# Side-chain substitutions in a minibinder against a Nocardia cold shock domain protein

The surface covered by the binder lay mainly on the β-strands of a cold shock domain-containing protein from Nocardia. It consisted of a patch of exposed aromatic side chains, bordered by charged and polar residues from the strands and neighbouring loops. The binder was a helical miniprotein of 92 residues.

Target sequence: MTPSESAAPGIDRSDWRRGRVFWFDSEKGFGYIKPDDGTEQVFVEYRCIETDGYRTLHAGQPVTFVSMARPRGHEAVTVRPAAGQPEPGVGAEPA

Starting binder sequence: SEKIKKLIELAEEAIEVVEFIKKAAENGDKSYDYDDLKRELIYAAGKLISFILELGAETGDFKAKNILLKKVNELIDIGLKYLEEFRRKVNQ

The binder's second helix initially lay across target Phe22, Trp23, Phe30 and Phe43 and reached target Lys34, Gln41, Glu45 and Arg72 around them. Its third helix met target Lys28 in a loop.

Each round introduced one mutation into the best design so far, called the incumbent, and compared the variant with it. All structures and outcomes were computed predictions, and none was measured in an experiment.

## Round 1: Ile49Tyr

The model suggested that Ile49Tyr lowered affinity for the target. Binder Ile49, in the second helix, rested against target Trp23, and so did the tyrosine. Elsewhere, binder Lys38 gained a salt bridge to target Glu45, while binder Ile42 lost contact with that residue. The larger ring may have shifted the helix, although the local contacts did not explain the result. Ile49 was retained.

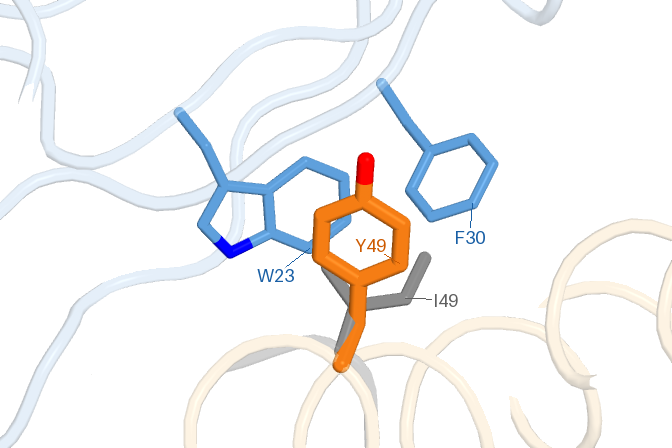
Ile49Tyr beside target Trp23 and Phe30, with the old side chain in gray, the new one in orange and target residues in blue. Here and below, any dashes link polar atoms that lie close in one sampled model; the description keeps to bonds found in a majority of the models.

## Round 2: Leu80Phe

The predicted effect of Leu80Phe was that binding became neither stronger nor weaker. Binder Leu80, in the third helix, lay against target Lys28, and phenylalanine made the same contact. Either side chain can cover the hydrocarbon stem of a lysine, so the ring apparently added little. The incumbent stayed.

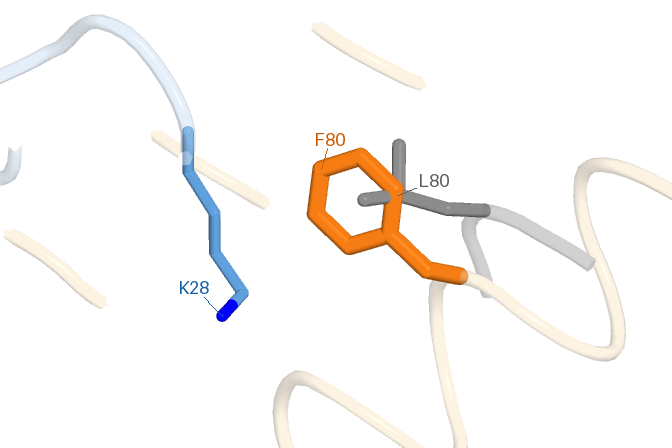
Leu80Phe next to target Lys28.

## Round 3: Arg39Gln

Arg39Gln tied with the incumbent in predicted binding. Binder Arg39, in the second helix, placed its positive charge near that of target Arg72. Glutamine removed this pairing and formed hydrogen bonds with target Glu45 and Arg72, but the salt bridge between binder Glu54 and target Lys34 was lost. These changes may have offset one another, and the mutation was not kept.

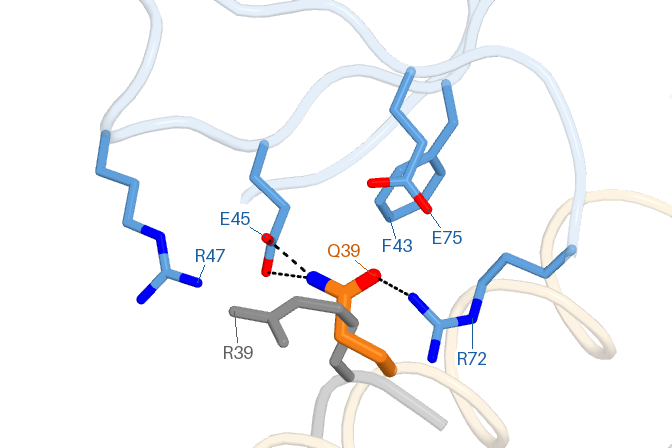
Arg39Gln among target Phe43, Glu45, Arg47, Arg72 and Glu75.

## Round 4: Ser50Gly

Ser50Gly was predicted to weaken binding severely. Binder Ser50, in the second helix, touched target Phe22 and formed hydrogen bonds with target Trp23 and Gln41. The glycine variant could not be placed reliably on the target. Glycine has no hydroxyl to make those bonds and also tends to destabilize helices, and either could have contributed. Serine was retained.

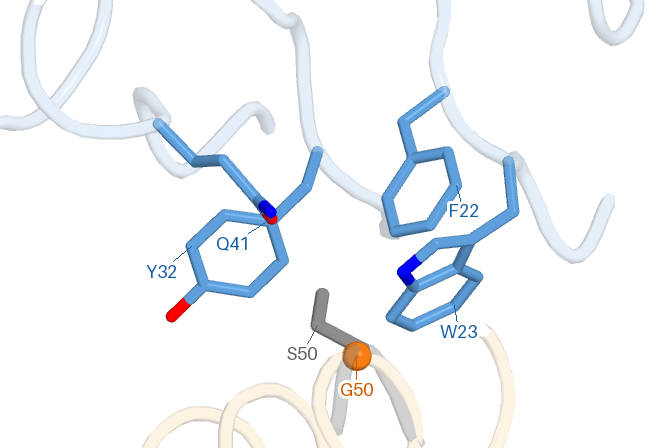
Ser50Gly laid onto the earlier design's pose, with target Phe22, Trp23, Tyr32 and Gln41.

## Round 5: Gly46Met

Checked in silico, Gly46Met looked like a major downgrade. Binder Gly46, one helical turn from Ser50, only grazed target Trp23, Phe30 and Tyr32. With methionine there, the model found no convincing arrangement of the complex. The absence of a side chain probably let the helix approach the aromatic patch closely, leaving no room for a long replacement. Glycine stayed.

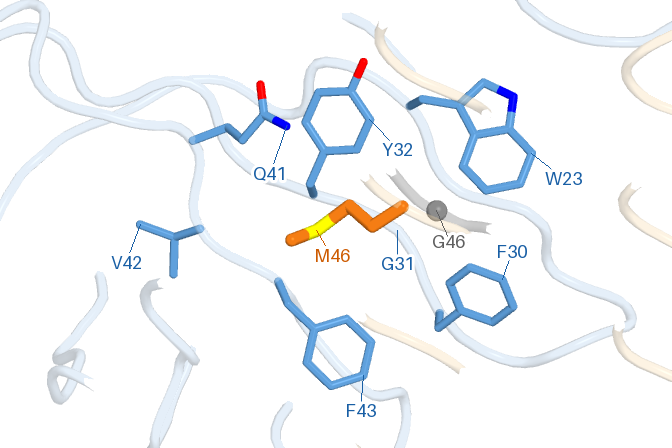
Gly46Met with target Trp23, Phe30, Gly31, Tyr32, Gln41, Val42 and Phe43.

## Round 6: Glu54Lys

With Glu54Lys, modelled binding deteriorated. Binder Glu54, late in the second helix, leaned on target Phe22, formed a salt bridge with target Lys34 and hydrogen-bonded to target Gln41. Lysine preserved only the contact with Phe22. The likely cost was the loss of both polar interactions, with a positive charge now where the target's lysine had paired with a negative one. The variant was dropped.

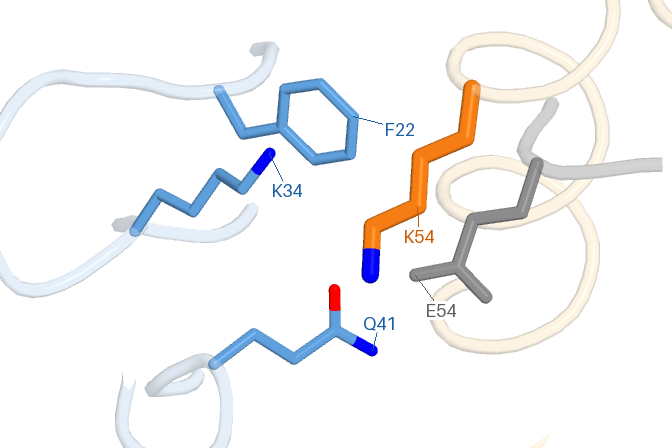
Glu54Lys near target Phe22, Lys34 and Gln41.

## Round 7: Leu80Gln

The model suggested that Leu80Gln left affinity about where it was. Whereas the binder's leucine had packed against target Lys28, glutamine only brushed it. Since neither an aromatic nor a polar replacement had made a clear difference, this contact seemed to contribute little. Leu80 remained in the incumbent.

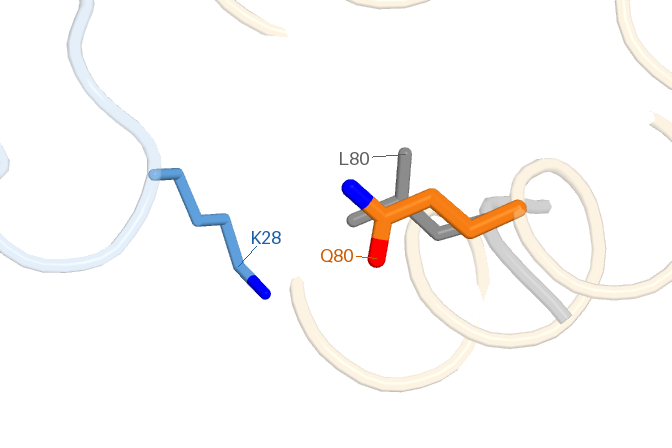
Leu80Gln beside target Lys28.

## Round 8: Ala64Leu

The expected effect of Ala64Leu on binding was negligible. Binder position 64 lay in the third helix, and neither alanine nor leucine made a persistent contact with the target. The added hydrophobic surface presumably had no target partner to bury itself against, and the mutation was not carried forward.

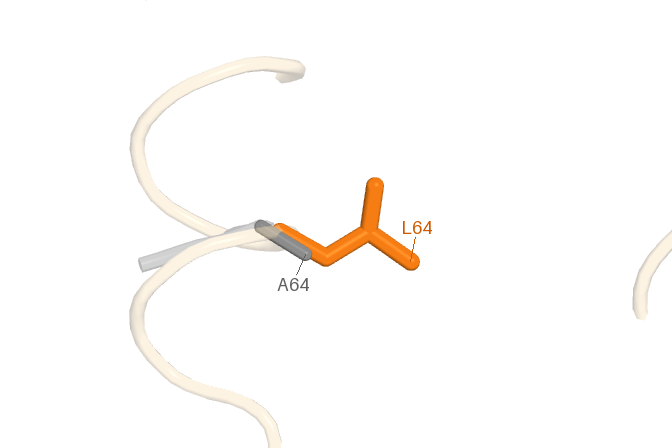
Ala64Leu, with no target residue close enough to be drawn.

## Round 9: Leu53Val

In the comparison with Leu53Val, predicted binding favored the incumbent. Binder Leu53, in the second helix, spanned target Phe22 and Trp23, whereas valine reached only Phe22. Binder Ser50 also lost its contact with target Phe22, and binder Glu54 its salt bridge to target Lys34. Valine is shorter and branches close to the backbone, which probably kept it from covering both rings. Leucine was retained.

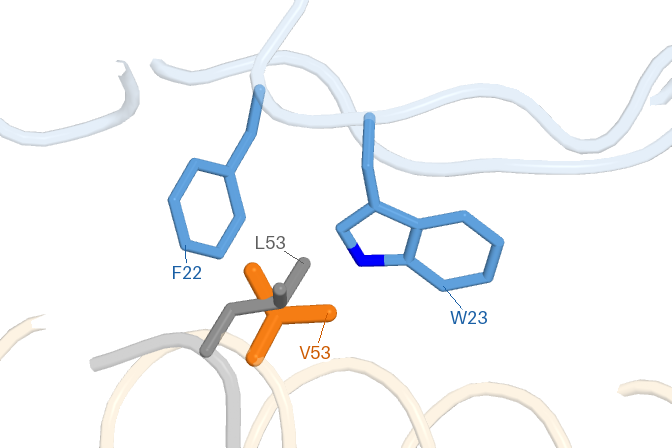
Leu53Val with target Phe22 and Trp23.

## Round 10: Tyr43Met

Tyr43Met was predicted to strengthen binding. Binder Tyr43, in the second helix, lay against target Phe43 and Arg72 and hydrogen-bonded to the backbone of target Arg72 and Gly73. Methionine gave up those bonds but packed against all three residues, and its own backbone formed a hydrogen bond with target Tyr32.

Binder Lys47 also gained a contact with target Tyr32 and a hydrogen bond to the backbone of target Arg72. The slimmer, more flexible methionine may have let this stretch of helix settle more fully onto the target. The variant became the incumbent.

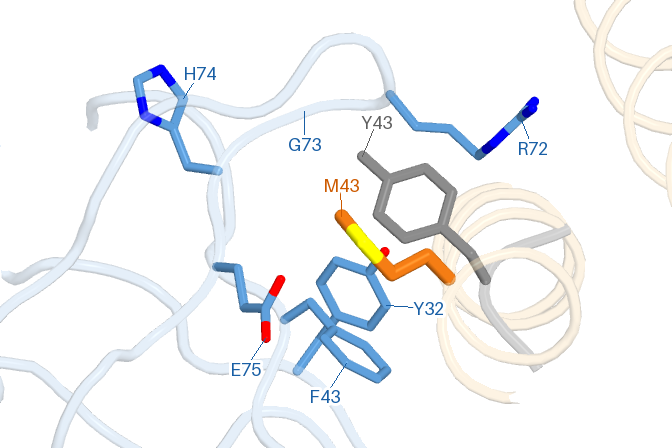
Tyr43Met among target Tyr32, Phe43, Arg72, Gly73, His74 and Glu75.

## Round 11: Asp35Asn

Assessed computationally, Asp35Asn looked like an upgrade. Binder Asp35, early in the second helix, made only marginal contact with target Arg47, and the same was true of asparagine. The mutation removed a negative charge with little change in size, but the contacts did not explain why this helped. It was carried forward alongside Tyr43Met.

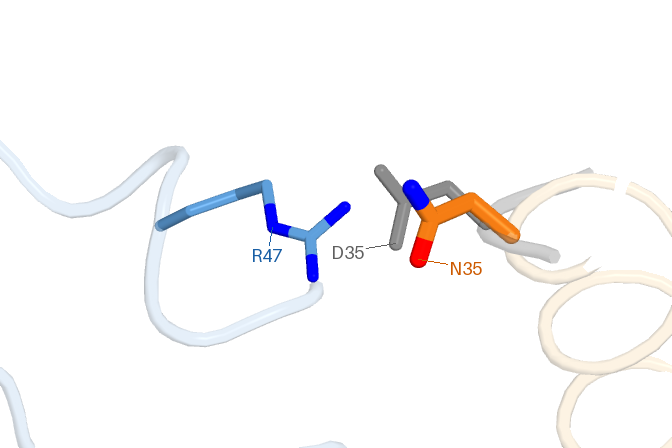
Asp35Asn near target Arg47.

## Round 12: Ser50Met

With Ser50Met, predicted binding deteriorated sharply. No dependable bound structure emerged to compare with that of serine, which had touched target Phe22 and bonded to target Trp23 and Gln41. Methionine suits a helix well, but it is bulky and lacks a hydroxyl. Together with the glycine result, this suggested that the site needed a small side chain able to form hydrogen bonds. Ser50 stayed.

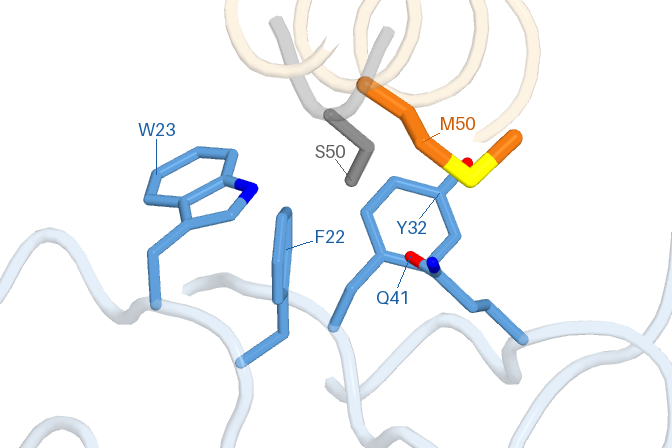
Ser50Met with target Phe22, Trp23, Tyr32 and Gln41.

## Round 13: Glu54Tyr

The model suggested that Glu54Tyr left affinity far lower than before. Tyrosine lost the glutamate's salt bridge to target Lys34 and its hydrogen bond to target Gln41, and it scarcely met target Phe22. Lysine at this position had at least kept the packing on Phe22, which may account for its smaller penalty. The incumbent was unchanged.

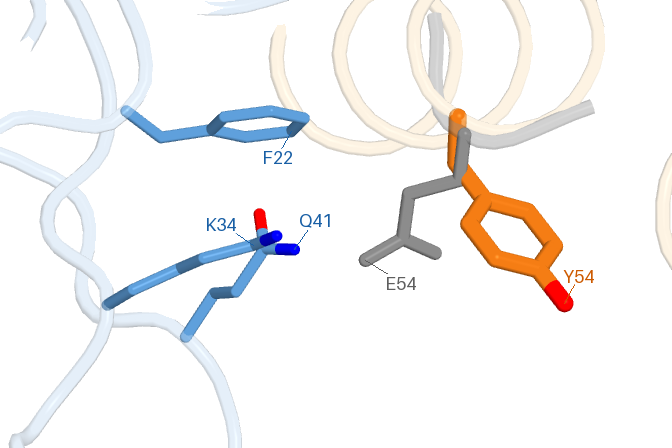
Glu54Tyr beside target Phe22, Lys34 and Gln41.

## Round 14: Ile42Phe

The computed effect of Ile42Phe was stronger binding. Binder Ile42, in the second helix, touched target Phe30, Phe43 and Glu45. Phenylalanine kept the two aromatic partners and no longer touched Glu45, while binder Arg39 gained a contact with target Phe43. A broad ring plausibly covered the target's phenylalanines better than a branched aliphatic chain did. The mutation joined Asp35Asn/Tyr43Met in the incumbent.

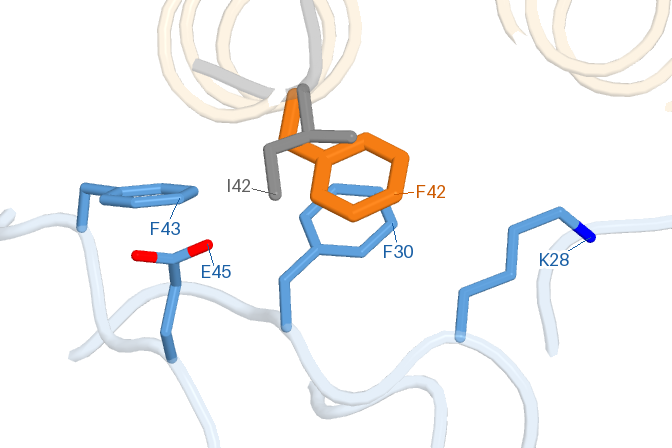
Ile42Phe with target Lys28, Phe30, Phe43 and Glu45.

## Round 15: Leu53Lys

Leu53Lys came out level with the incumbent in modelled binding. Like the binder's leucine, lysine lay across both target Phe22 and Trp23. Its long hydrocarbon stem can pack against aromatic rings while its charged tip stays solvated. Set beside the valine result, this implied that reach mattered more here than a wholly nonpolar side chain. Leu53 was kept.

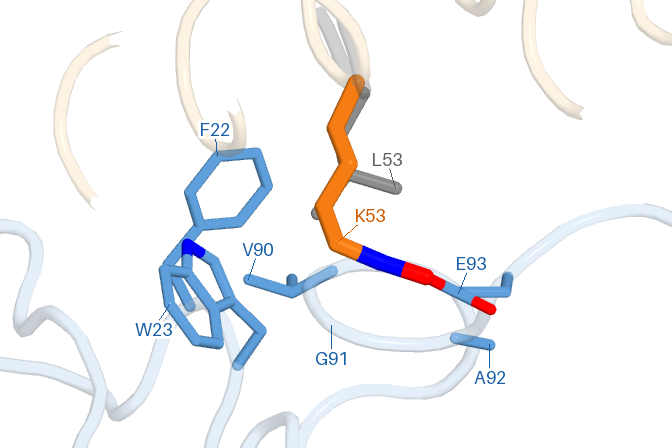
Leu53Lys with target Phe22, Trp23 and the segment from Val90 to Glu93.

## Round 16: Phe42Tyr

Phe42Tyr was predicted to leave binding essentially unchanged. Tyrosine preserved the ring's contacts with target Phe30 and Phe43 and added one with target Lys28, but binder Asp77 lost its salt bridge to that lysine. The shared aromatic ring seemed to be the useful feature, with the hydroxyl perhaps trading one interaction for another. Phe42 remained.

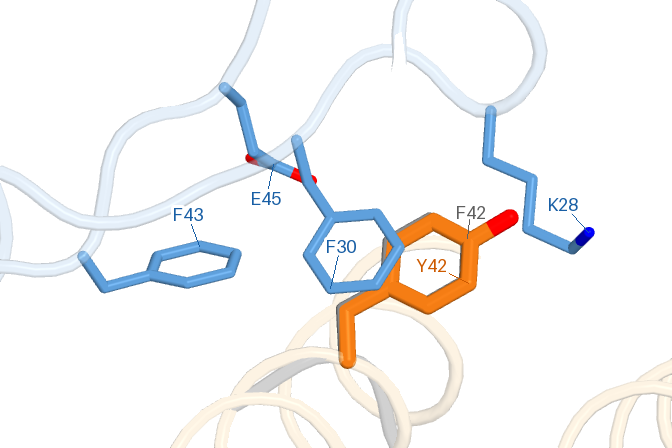
Phe42Tyr among target Lys28, Phe30, Phe43 and Glu45.

## Round 17: Met43Asp

In silico, Met43Asp looked like a large step down. Aspartate kept the backbone hydrogen bond to target Tyr32, added another through its side chain and still touched target Arg72. However, it lost methionine's packing against target Phe43 and Gly73, and binder Glu13 lost its salt bridge to target Arg72. The extra hydrogen bond apparently could not compensate for placing a short, charged group where methionine and tyrosine had both covered nonpolar surface. Met43 was retained.

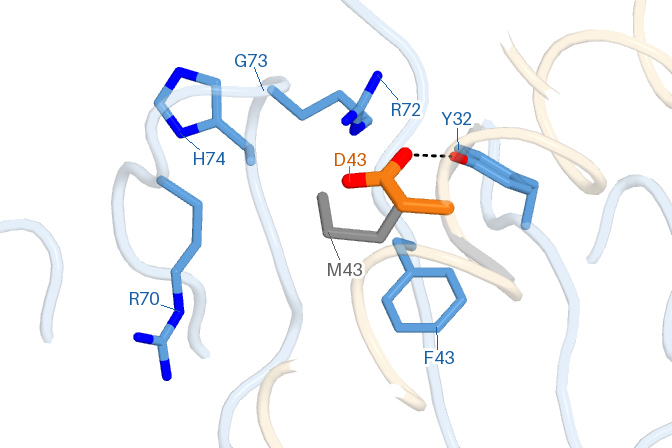
Met43Asp with target Tyr32, Phe43, Arg70, Arg72, Gly73 and His74.

## Round 18: Arg39Glu

With Arg39Glu, predicted binding held steady. In this incumbent, binder Arg39 rested on target Phe43, formed a salt bridge with target Glu75 and sat near the like charge of target Arg70. Glutamate kept the packing and paired with Arg70 instead, but came close to the negative charges of target Glu45 and Glu75. On such a mixed surface, either charge probably met both attraction and repulsion. Arginine stayed.

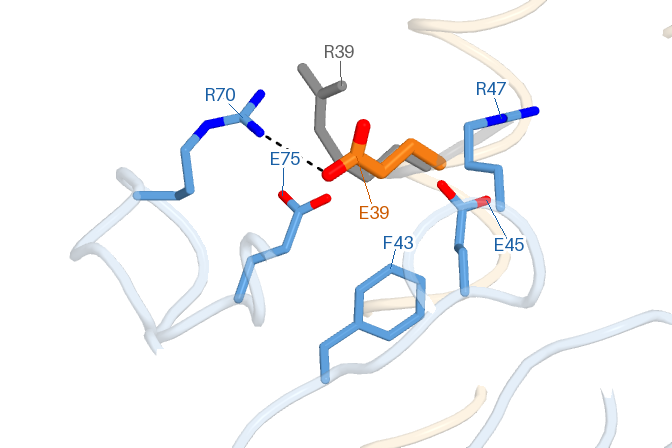
Arg39Glu among target Phe43, Glu45, Arg47, Arg70 and Glu75.

## Asp35Asn/Ile42Phe/Tyr43Met and the target's preferences

The best design of the series carried Asp35Asn/Ile42Phe/Tyr43Met. It ranked far above the starting design, and its interface was predicted with confidence.

Final binder sequence: SEKIKKLIELAEEAIEVVEFIKKAAENGDKSYDYNDLKRELFMAAGKLISFILELGAETGDFKAKNILLKKVNELIDIGLKYLEEFRRKVNQ

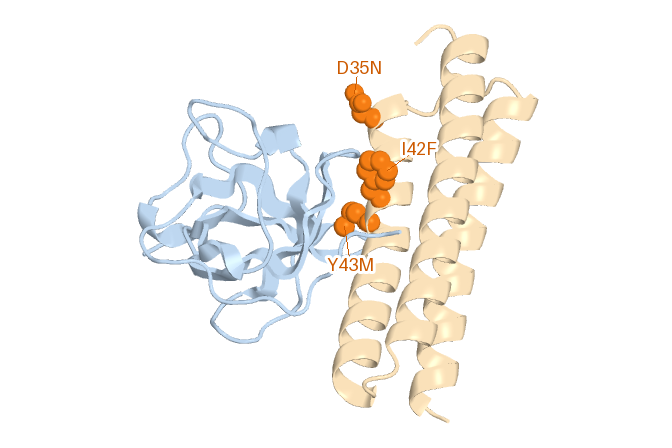
The whole final complex, with the target in pale blue, the binder in pale orange and the side chains that differ from the start as orange spheres.

The predictions favored a helix laid closely across the target's aromatic patch, with binder positions 42, 43, 46, 49, 50, 53 and 54 carrying the interface. Position 42 did best with an aromatic ring against target Phe30 and Phe43, and position 43 with a flexible, nonpolar methionine against target Phe43, Arg72 and Gly73. Isoleucine was preferred to tyrosine at position 49, beside target Trp23. Position 53 appeared to need a side chain long enough to span target Phe22 and Trp23, as leucine and lysine were.

Among the binder's polar residues, the predictions favored Ser50 for its hydrogen bonds to target Trp23 and Gln41, and Glu54 for its pairing with target Lys34 and Gln41. Asparagine was preferred to aspartate at position 35 for no evident structural reason, while positions 39, 64 and 80 tolerated the replacements tried.

The changes that the predictions argued against were added bulk at binder positions 46 and 49, replacement of the serine at 50, a short branched residue at 53, loss of the carboxylate at 54, and a short acidic side chain at 43.